Mutational analysis of a minibinder for the ferric uptake regulation protein

The target is the bacterial ferric uptake regulation protein, and the binder is a helical design of 63 residues.

Target sequence: MSENLAPDSSLQQQMETFEETCRTADLKLTHQRLEIYRELARATDHPSAETLHTRLQKSLPTLSLDTVYRTLATFEQHHLVKKVQTVDSQAHFEAQMSQHHHVICDSCKEIMDFHWNSFDSTPLPEDLRQWGAIRNKNVTIHGTCRKCQDVKAGKKPA

Starting binder: NLSRRWEELSDDQRFRVYAALLAFLDDDDPDSPAFDRLFREVVEEGEGLTPEQREIVERAIRQ

Predicted complex (target, then binder):
Amino acid sequence: MSENLAPDSSLQQQMETFEETCRTADLKLTHQRLEIYRELARATDHPSAETLHTRLQKSLPTLSLDTVYRTLATFEQHHLVKKVQTVDSQAHFEAQMSQHHHVICDSCKEIMDFHWNSFDSTPLPEDLRQWGAIRNKNVTIHGTCRKCQDVKAGKKPA
Amino acid sequence: NLSRRWEELSDDQRFRVYAALLAFLDDDDPDSPAFDRLFREVVEEGEGLTPEQREIVERAIRQ
């Protein structure tokens, strides 16, 4: 039922889930925290803390970059956001906590989400079954995206 | 001395320092006075960590 809702309705449901998770974890809901999370939840481009801060300055003109860092660290500690494993100097974040994977272009550093049901459903190797409590398994794939391949071949970027 | 290095750290390194400092506290609240004090002591004043905690922070920076 909910998967047929408009994008704004999906964001509204994600915000409701976020608020309930915070309440359950006894994590205070402030206006700043709600707006930081909302902006990240709307994003599809895995923004950095600096990019997120820039986007929020119109609605939260007194928000400091330090507050964004601290809030994201708290959210990550509580599994409300994820830091995307990248190779550049900026930390990148997402609020998408459902199972998915990343492919990263080594040239332009763009990150794309993808799903891989057969990997997700494959049992862990036997060596890991008694290692301990496993929380997740994810892959990060590195390569060169089609746009960057086209630039190397002299084609016009899209 | 972290206070002298802070402005030279990358965005990712600064994030890792924030995450490490939060892990040293029992309080999950990033707006708490305890976090503010720890951050000032460590980042602005160059103090506030045990040798073991300092190594954790330095390791986080080197990642």
């Amino acid at each position: 039922m909910s998967e047929n809702l408009a994008p704004d309705s999906s964001l509204q449901q994600q915000m409701e889930t976020f608020e309930e998770t915070c309440r359950t974890a006894d994590l205070k809901l402030t206006h700043q925290r709600l707006e930081i999370y909302r902006e990240l939840a709307r994003a599809t481009d895995h923004p950095s803390a600096e990019t997120l801060h820039t986007r929020l300055q119109k609605s939260l003109p007194t928000l400091s970059l330090d507050t964004v860092y601290r809030t994201l660290a708290t959210f990550e500690q509580h599994h409300l956001v994820k830091k995307v494993q990248t190779v550049d100097s900026q930390a990148h974040f997402e609020a998408q906590m459902s199972q998915h994977h990343h492919v990263i272009c080594d040239s332009c550093k763009e990150i794309m989400d993808f799903h891989w049901n057969s990997f997700d459903s494959t049992p862990l190797p036997e060596d890991l079954r008694q290692w301990g409590a496993i929380r997740n398994k994810n892959v990060t794939i590195h390569g060169t995206c089609r746009k960057c391949q086209d630039v190397k071949a002299g084609k016009k970027p899209a | 001395n972290l206070s002298r290095r802070w402005e030279e750290l990358s965005d990712d390194q600064r994030f890792r320092v924030y995450a490490a400092l939060l892990a040293f506290l029992d309080d999950d609240d990033p707006d708490s006075p305890a976090f503010d004090r720890l951050f000032r002591e460590v980042v602005e004043e160059g103090e506030g960590l045990t040798p073991e905690q300092r190594e954790i922070v330095e390791r986080a920076i080197r990642q």

All structures and binding effects described here are computed, and none is measured. The binder's first helix lies along the target helix bearing D66, Y69, R70 and A73. Binder D11 and D12 meet the target loop at S89 to A91, while F15 and Y18 rest against the target helix. The binder's following loop and second helix reach target R33, H78 and R70. Each variant is compared with the parent sequence, meaning the best design so far, and all mutations are in the binder.

(1) With D12E+R16H+D36R, predicted binding goes down, and no reliable complex emerges. In the parent sequence, D12 and D36 form salt bridges with target K83 and R70. Arginine at 36 would face a like charge, which may outweigh any relief from moving R16's charge away from K83.

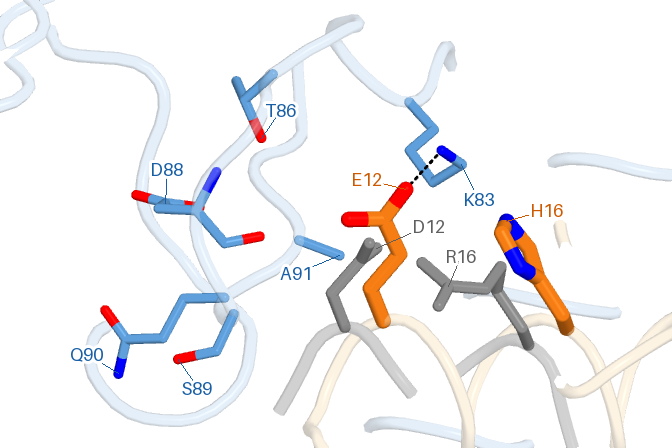
D12E and R16H near target K83 and S89, with old side chains gray, new ones orange and target residues blue. Each close-up shows one of several predicted models, with close polar atoms joined by dashes; a bond that most other predictions lack is treated as absent in the text.

(2) Modeling suggests that R14Q+D31G loosens binding, leaving the binder's placement uncertain. R14 has no persistent target contact, and D31 only grazes target R33, so the contacts explain little. Glycine may make the binder's loop too flexible.

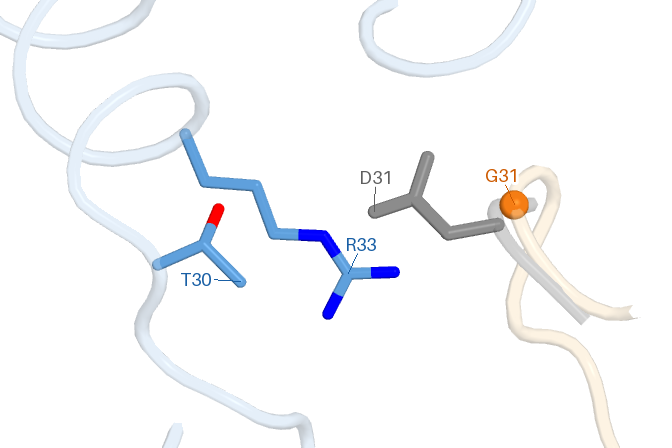
D31G beside target T30 and R33.

(3) D12H+R14T+D28N is a weaker predicted binder, with no dependable docking geometry. It removes the charge that pairs D12 with target K83 and alters D28, a loop residue hydrogen-bonded to target H78. Either could matter, as could the accompanying change at 14.

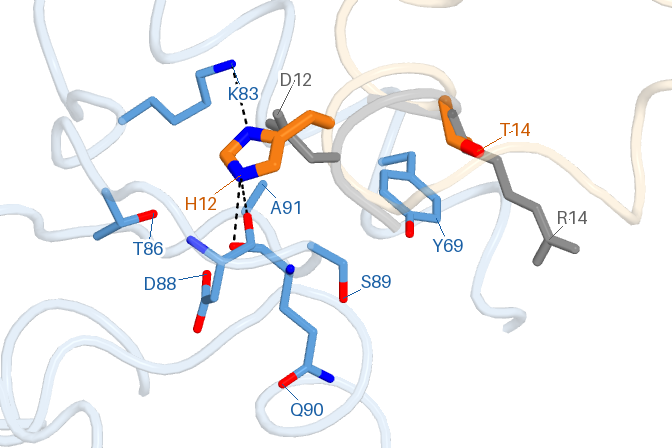
D12H and R14T with target Y69, K83 and S89.

(4) For D12Y+A19Q+D36E, the computed comparison is unfavorable, and the binding mode is unresolved. Tyrosine cannot reproduce the salt bridge to target K83, glutamine adds bulk where A19 brushes target A73, and glutamate lengthens the acid paired with target R70. Their effects cannot be separated.

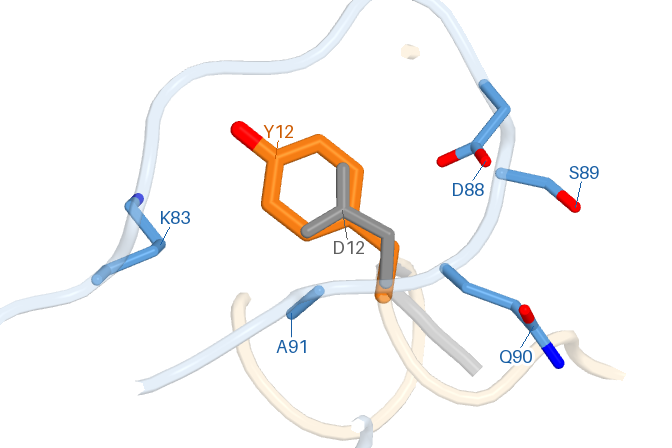
D12Y near target K83 and the D88 to A91 loop.

(5) Y18R+D31S registers a predicted loss, and no convincing complex forms. Y18 hydrogen-bonds to target D66 and lies against Y69 and R70. Arginine could pair with D66, but it would replace the ring with a positive charge beside R70. The loop mutation may also contribute.

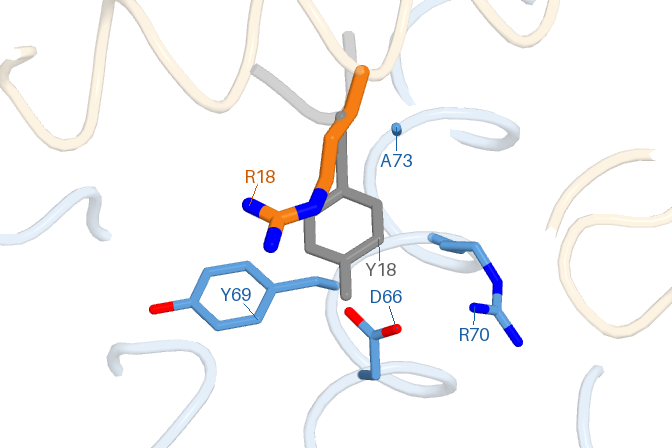
Y18R among target D66, Y69, R70 and A73.

(6) For S10T+L21I+E55A, predicted affinity is much higher, and this variant becomes the parent sequence. Threonine keeps serine's contact with target S89 and adds a hydrogen bond to its backbone, while binder L22 gains contact with target Q77. Positions 21 and 55 make no lasting target contact before or after. The new bond plausibly helps, but no mutation is tested alone.

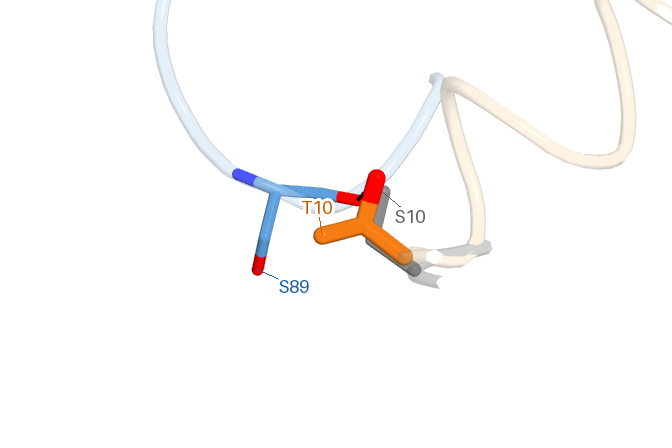
S10T beside target S89.

(7) With L9M+R54E+A55E, predicted binding falls sharply. None of these positions, old or new, holds a contact with the target, so contacts do not explain the result. The variant restores E55 and puts another acid beside it, which might disturb the binder's third helix.

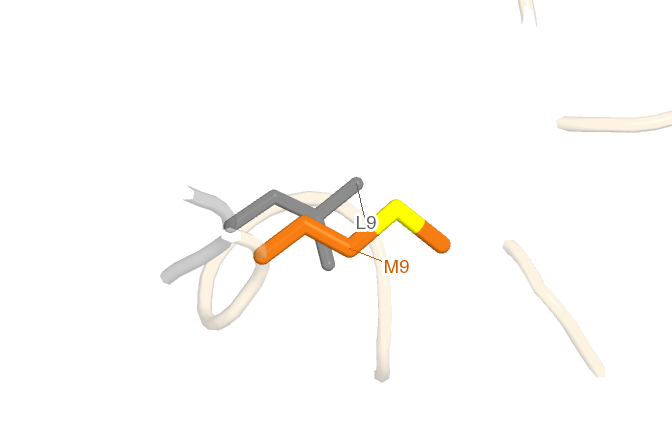
L9M, with no target residue close enough to be drawn.

(8) The modeled complex suggests that F35I greatly loosens binding. F35, in the second helix, lies against target R70, which isoleucine hardly reaches. Binder L22 also loses target T74 and Q77, and binder D29 loses its salt bridge to target R33. A flat ring probably supports the arginine better than a short, branched side chain.

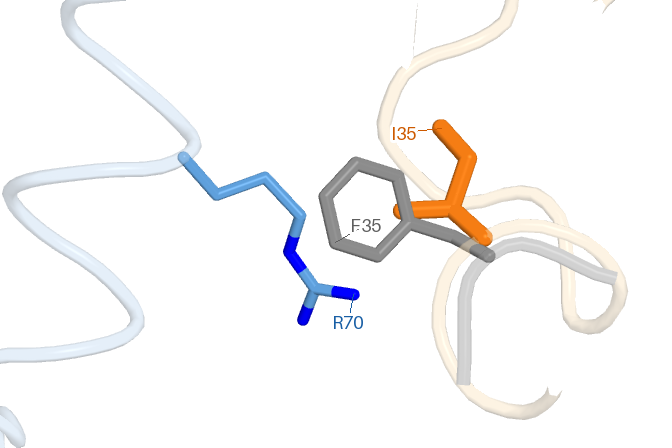
F35I beside target R70.

(9) E52A is predicted to bind about as well as the parent sequence, which is retained. Neither side chain at this third-helix position engages the target, so the charge appears dispensable.

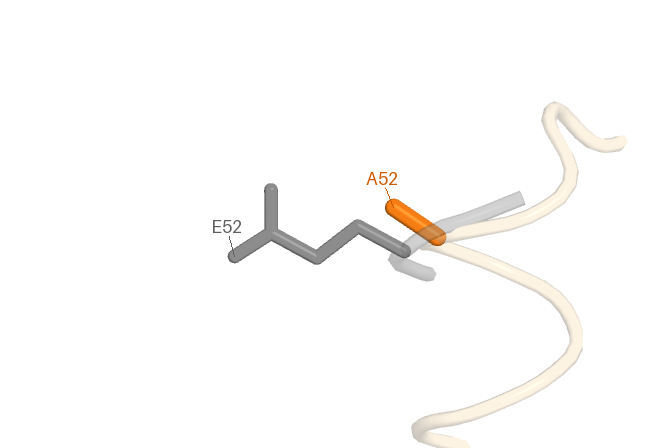
E52A, with no target residue near enough to be shown.

(10) P30K+F35V compares unfavorably in the calculation. P30 contacts target R70 and T74, with a backbone hydrogen bond to R70; lysine instead hydrogen-bonds to target Q77. Valine, like isoleucine before it, scarcely meets R70, and binder F15 loses contact with target Y69. Weakening two contacts with R70 at once is a plausible cause.

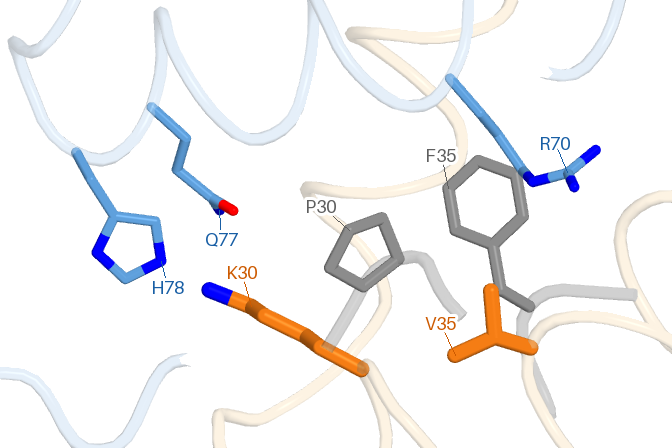
P30K and F35V near target R70, Q77 and H78, with the old binder laid onto the new pose.

(11) F15H+D31T+F35Y registers a large predicted loss and cannot be placed reliably on the target. F15 occupies a pocket lined by target Y69, L72, A73, E76, K83 and F93, which the smaller, more polar histidine may fill poorly. The variant also gives up the salt bridge that D31 now makes with target R33 and modifies the ring against R70, so the cause is ambiguous.

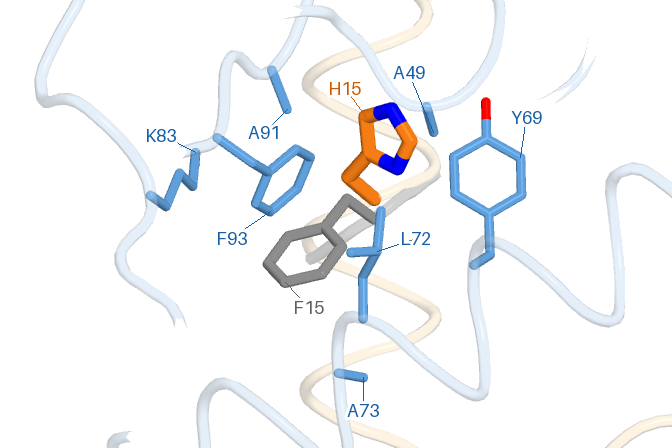
F15H near target Y69, L72 and F93, with the variant laid onto the earlier design's pose.

(12) For F15Y, predicted affinity is higher, and the mutation is carried forward. The ring keeps all its pocket neighbors and adds target A91, while tyrosine forms hydrogen bonds to target E76 and the backbone of L72. The pocket thus appears to suit a large ring tipped with a hydroxyl. The gain comes despite the loss of binder D29's salt bridge to target R33.

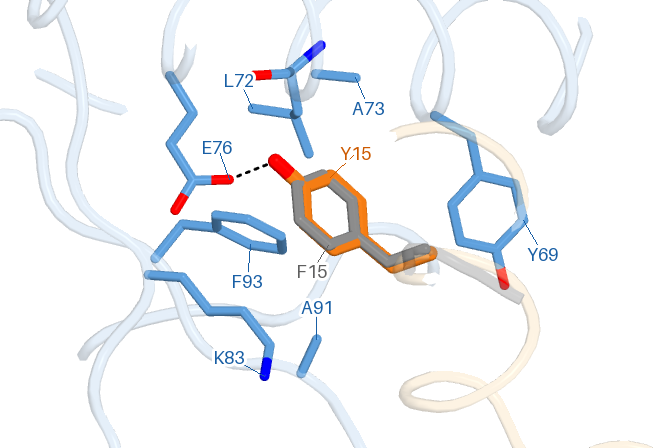
F15Y among target Y69, L72, E76 and F93.

(13) With T10E+Y18I, predicted binding drops steeply. Glutamate still touches target S89 but loses the hydrogen bond to its backbone. Isoleucine stays against target Y69 and R70 but loses both the contact and the hydrogen bond with D66. Either missing bond could contribute.

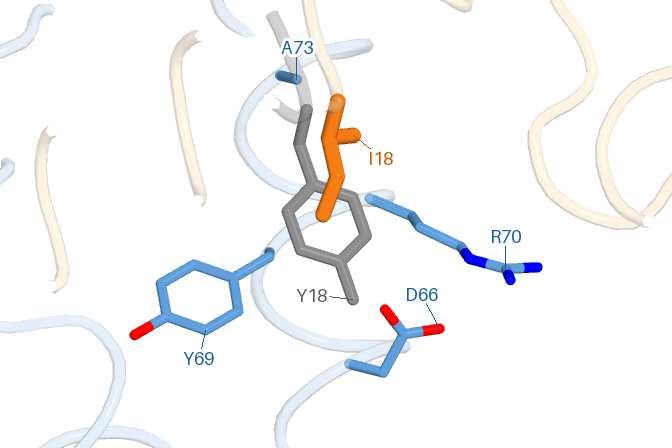
Y18I beside target D66, Y69 and R70.

(14) The model suggests that L22I+L38F tightens binding, and this variant becomes the parent sequence. L22 touches target A73, T74 and Q77, whereas isoleucine keeps only A73; position 38 stays clear of the target. Binder D28 gains contacts with target L27 and H78 and a backbone hydrogen bond to R33, although D31 loses its salt bridge there. Repacking within the binder may reposition this loop, but neither mutation can be credited alone.

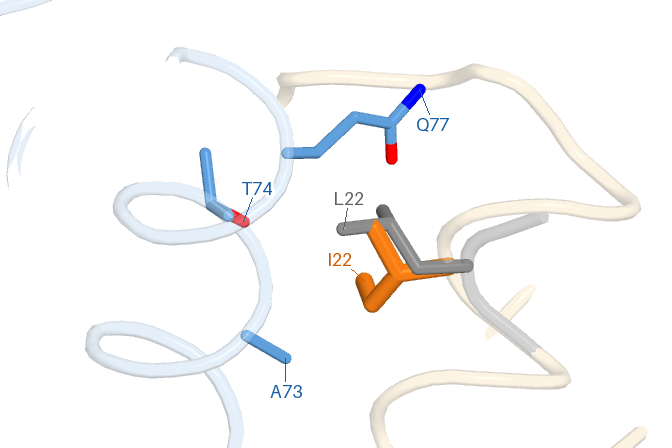
L22I near target A73, T74 and Q77.

(15) Y18F+F39A is a much weaker predicted binder. Phenylalanine preserves the packing at 18 but lacks the hydroxyl for target D66, and alanine loses F39's slight contact with that residue. Binder Y15 also loses its hydrogen bond to target L72, and a new salt bridge from binder R40 to D66 does not compensate. The hydroxyl probably matters, though removing F39 could also unsettle the binder's fold.

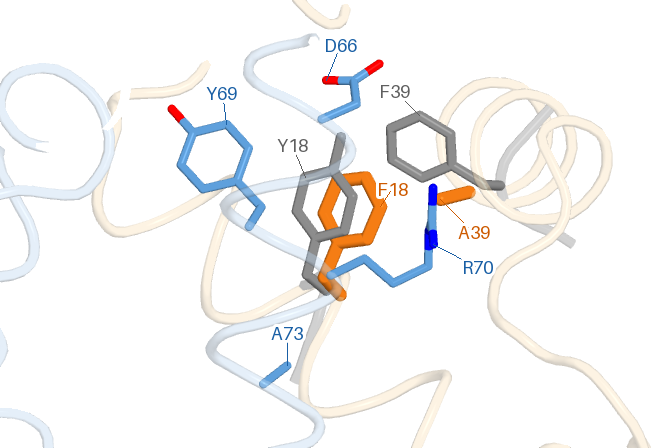
Y18F and F39A near target D66, Y69 and R70.

(16) For D11L+I22T+D36M, the computed outcome is far worse, with no trustworthy bound arrangement. Leucine cannot supply D11's side-chain hydrogen bonds to target Y69 and the A91 backbone. Threonine makes the contact with target A73 more polar, and methionine cannot form the salt bridge to R70. Any of these could contribute.

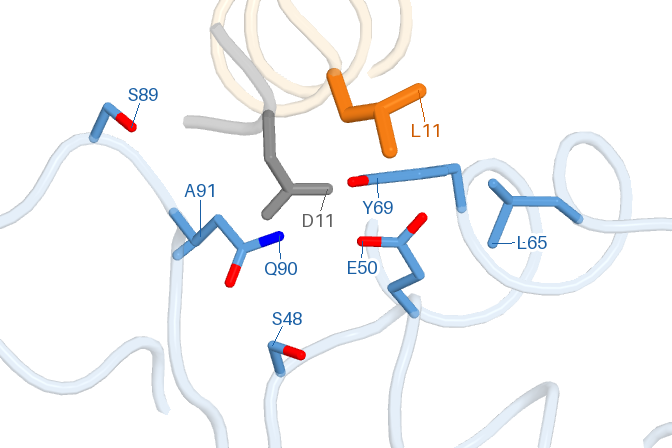
D11L among target E50, Y69, Q90 and A91.

(17) D12H+P30L registers a large predicted loss. Histidine keeps the backbone pairing with target S89 but exchanges the K83 salt bridge for a hydrogen bond. Leucine retains the contact with target R33 and the backbone bond to R70, trading K28 for packing against R70 and T71. The lost charge pair or the loss of proline's rigidity may be responsible.

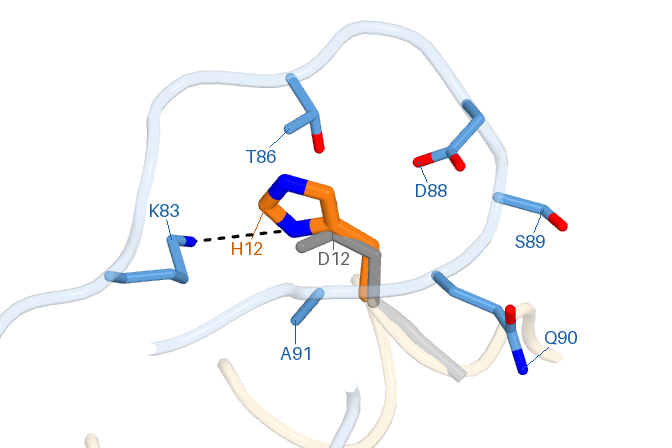
D12H near target K83, S89 and A91.

The best design overall is variant 14, which carries S10T+F15Y+L21I+L22I+L38F+E55A. It is predicted to bind far better than the starting design, with a confidently modeled interface.

Final binder: NLSRRWEELTDDQRYRVYAAIIAFLDDDDPDSPAFDRFFREVVEEGEGLTPEQRAIVERAIRQ

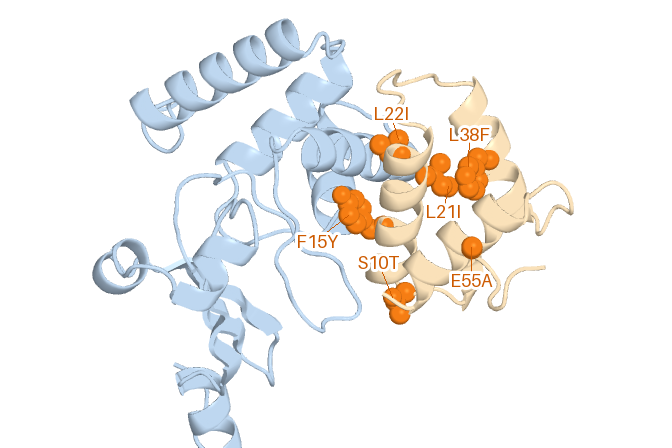
The final complex, with the target pale blue, the binder pale orange and side chains that differ from the start as orange spheres.

The predictions favor aromatic side chains along the target helix. The clearest evidence comes from single mutations: tyrosine is preferred to phenylalanine at binder position 15, where it bonds to target E76 and L72, and phenylalanine to isoleucine at 35, against target R70. Combined mutations also support tyrosine at 18, facing target D66.

Around these rings, the predictions favor aspartate at binder position 11 for target Y69 and A91, at 12 for K83 and at 36 for R70. The best design also has threonine at 10 beside target S89, isoleucine at 22 against A73, and D28 and P30 in the loop near target R33 and H78, although none of these choices is tested alone. The changes to avoid are shrinking the rings, removing Y18's hydroxyl, and neutralizing or reversing the acids that face target K83 and R70. Positions away from the interface also need care, since mutations confined to them range from neutral to strongly unfavorable for predicted binding.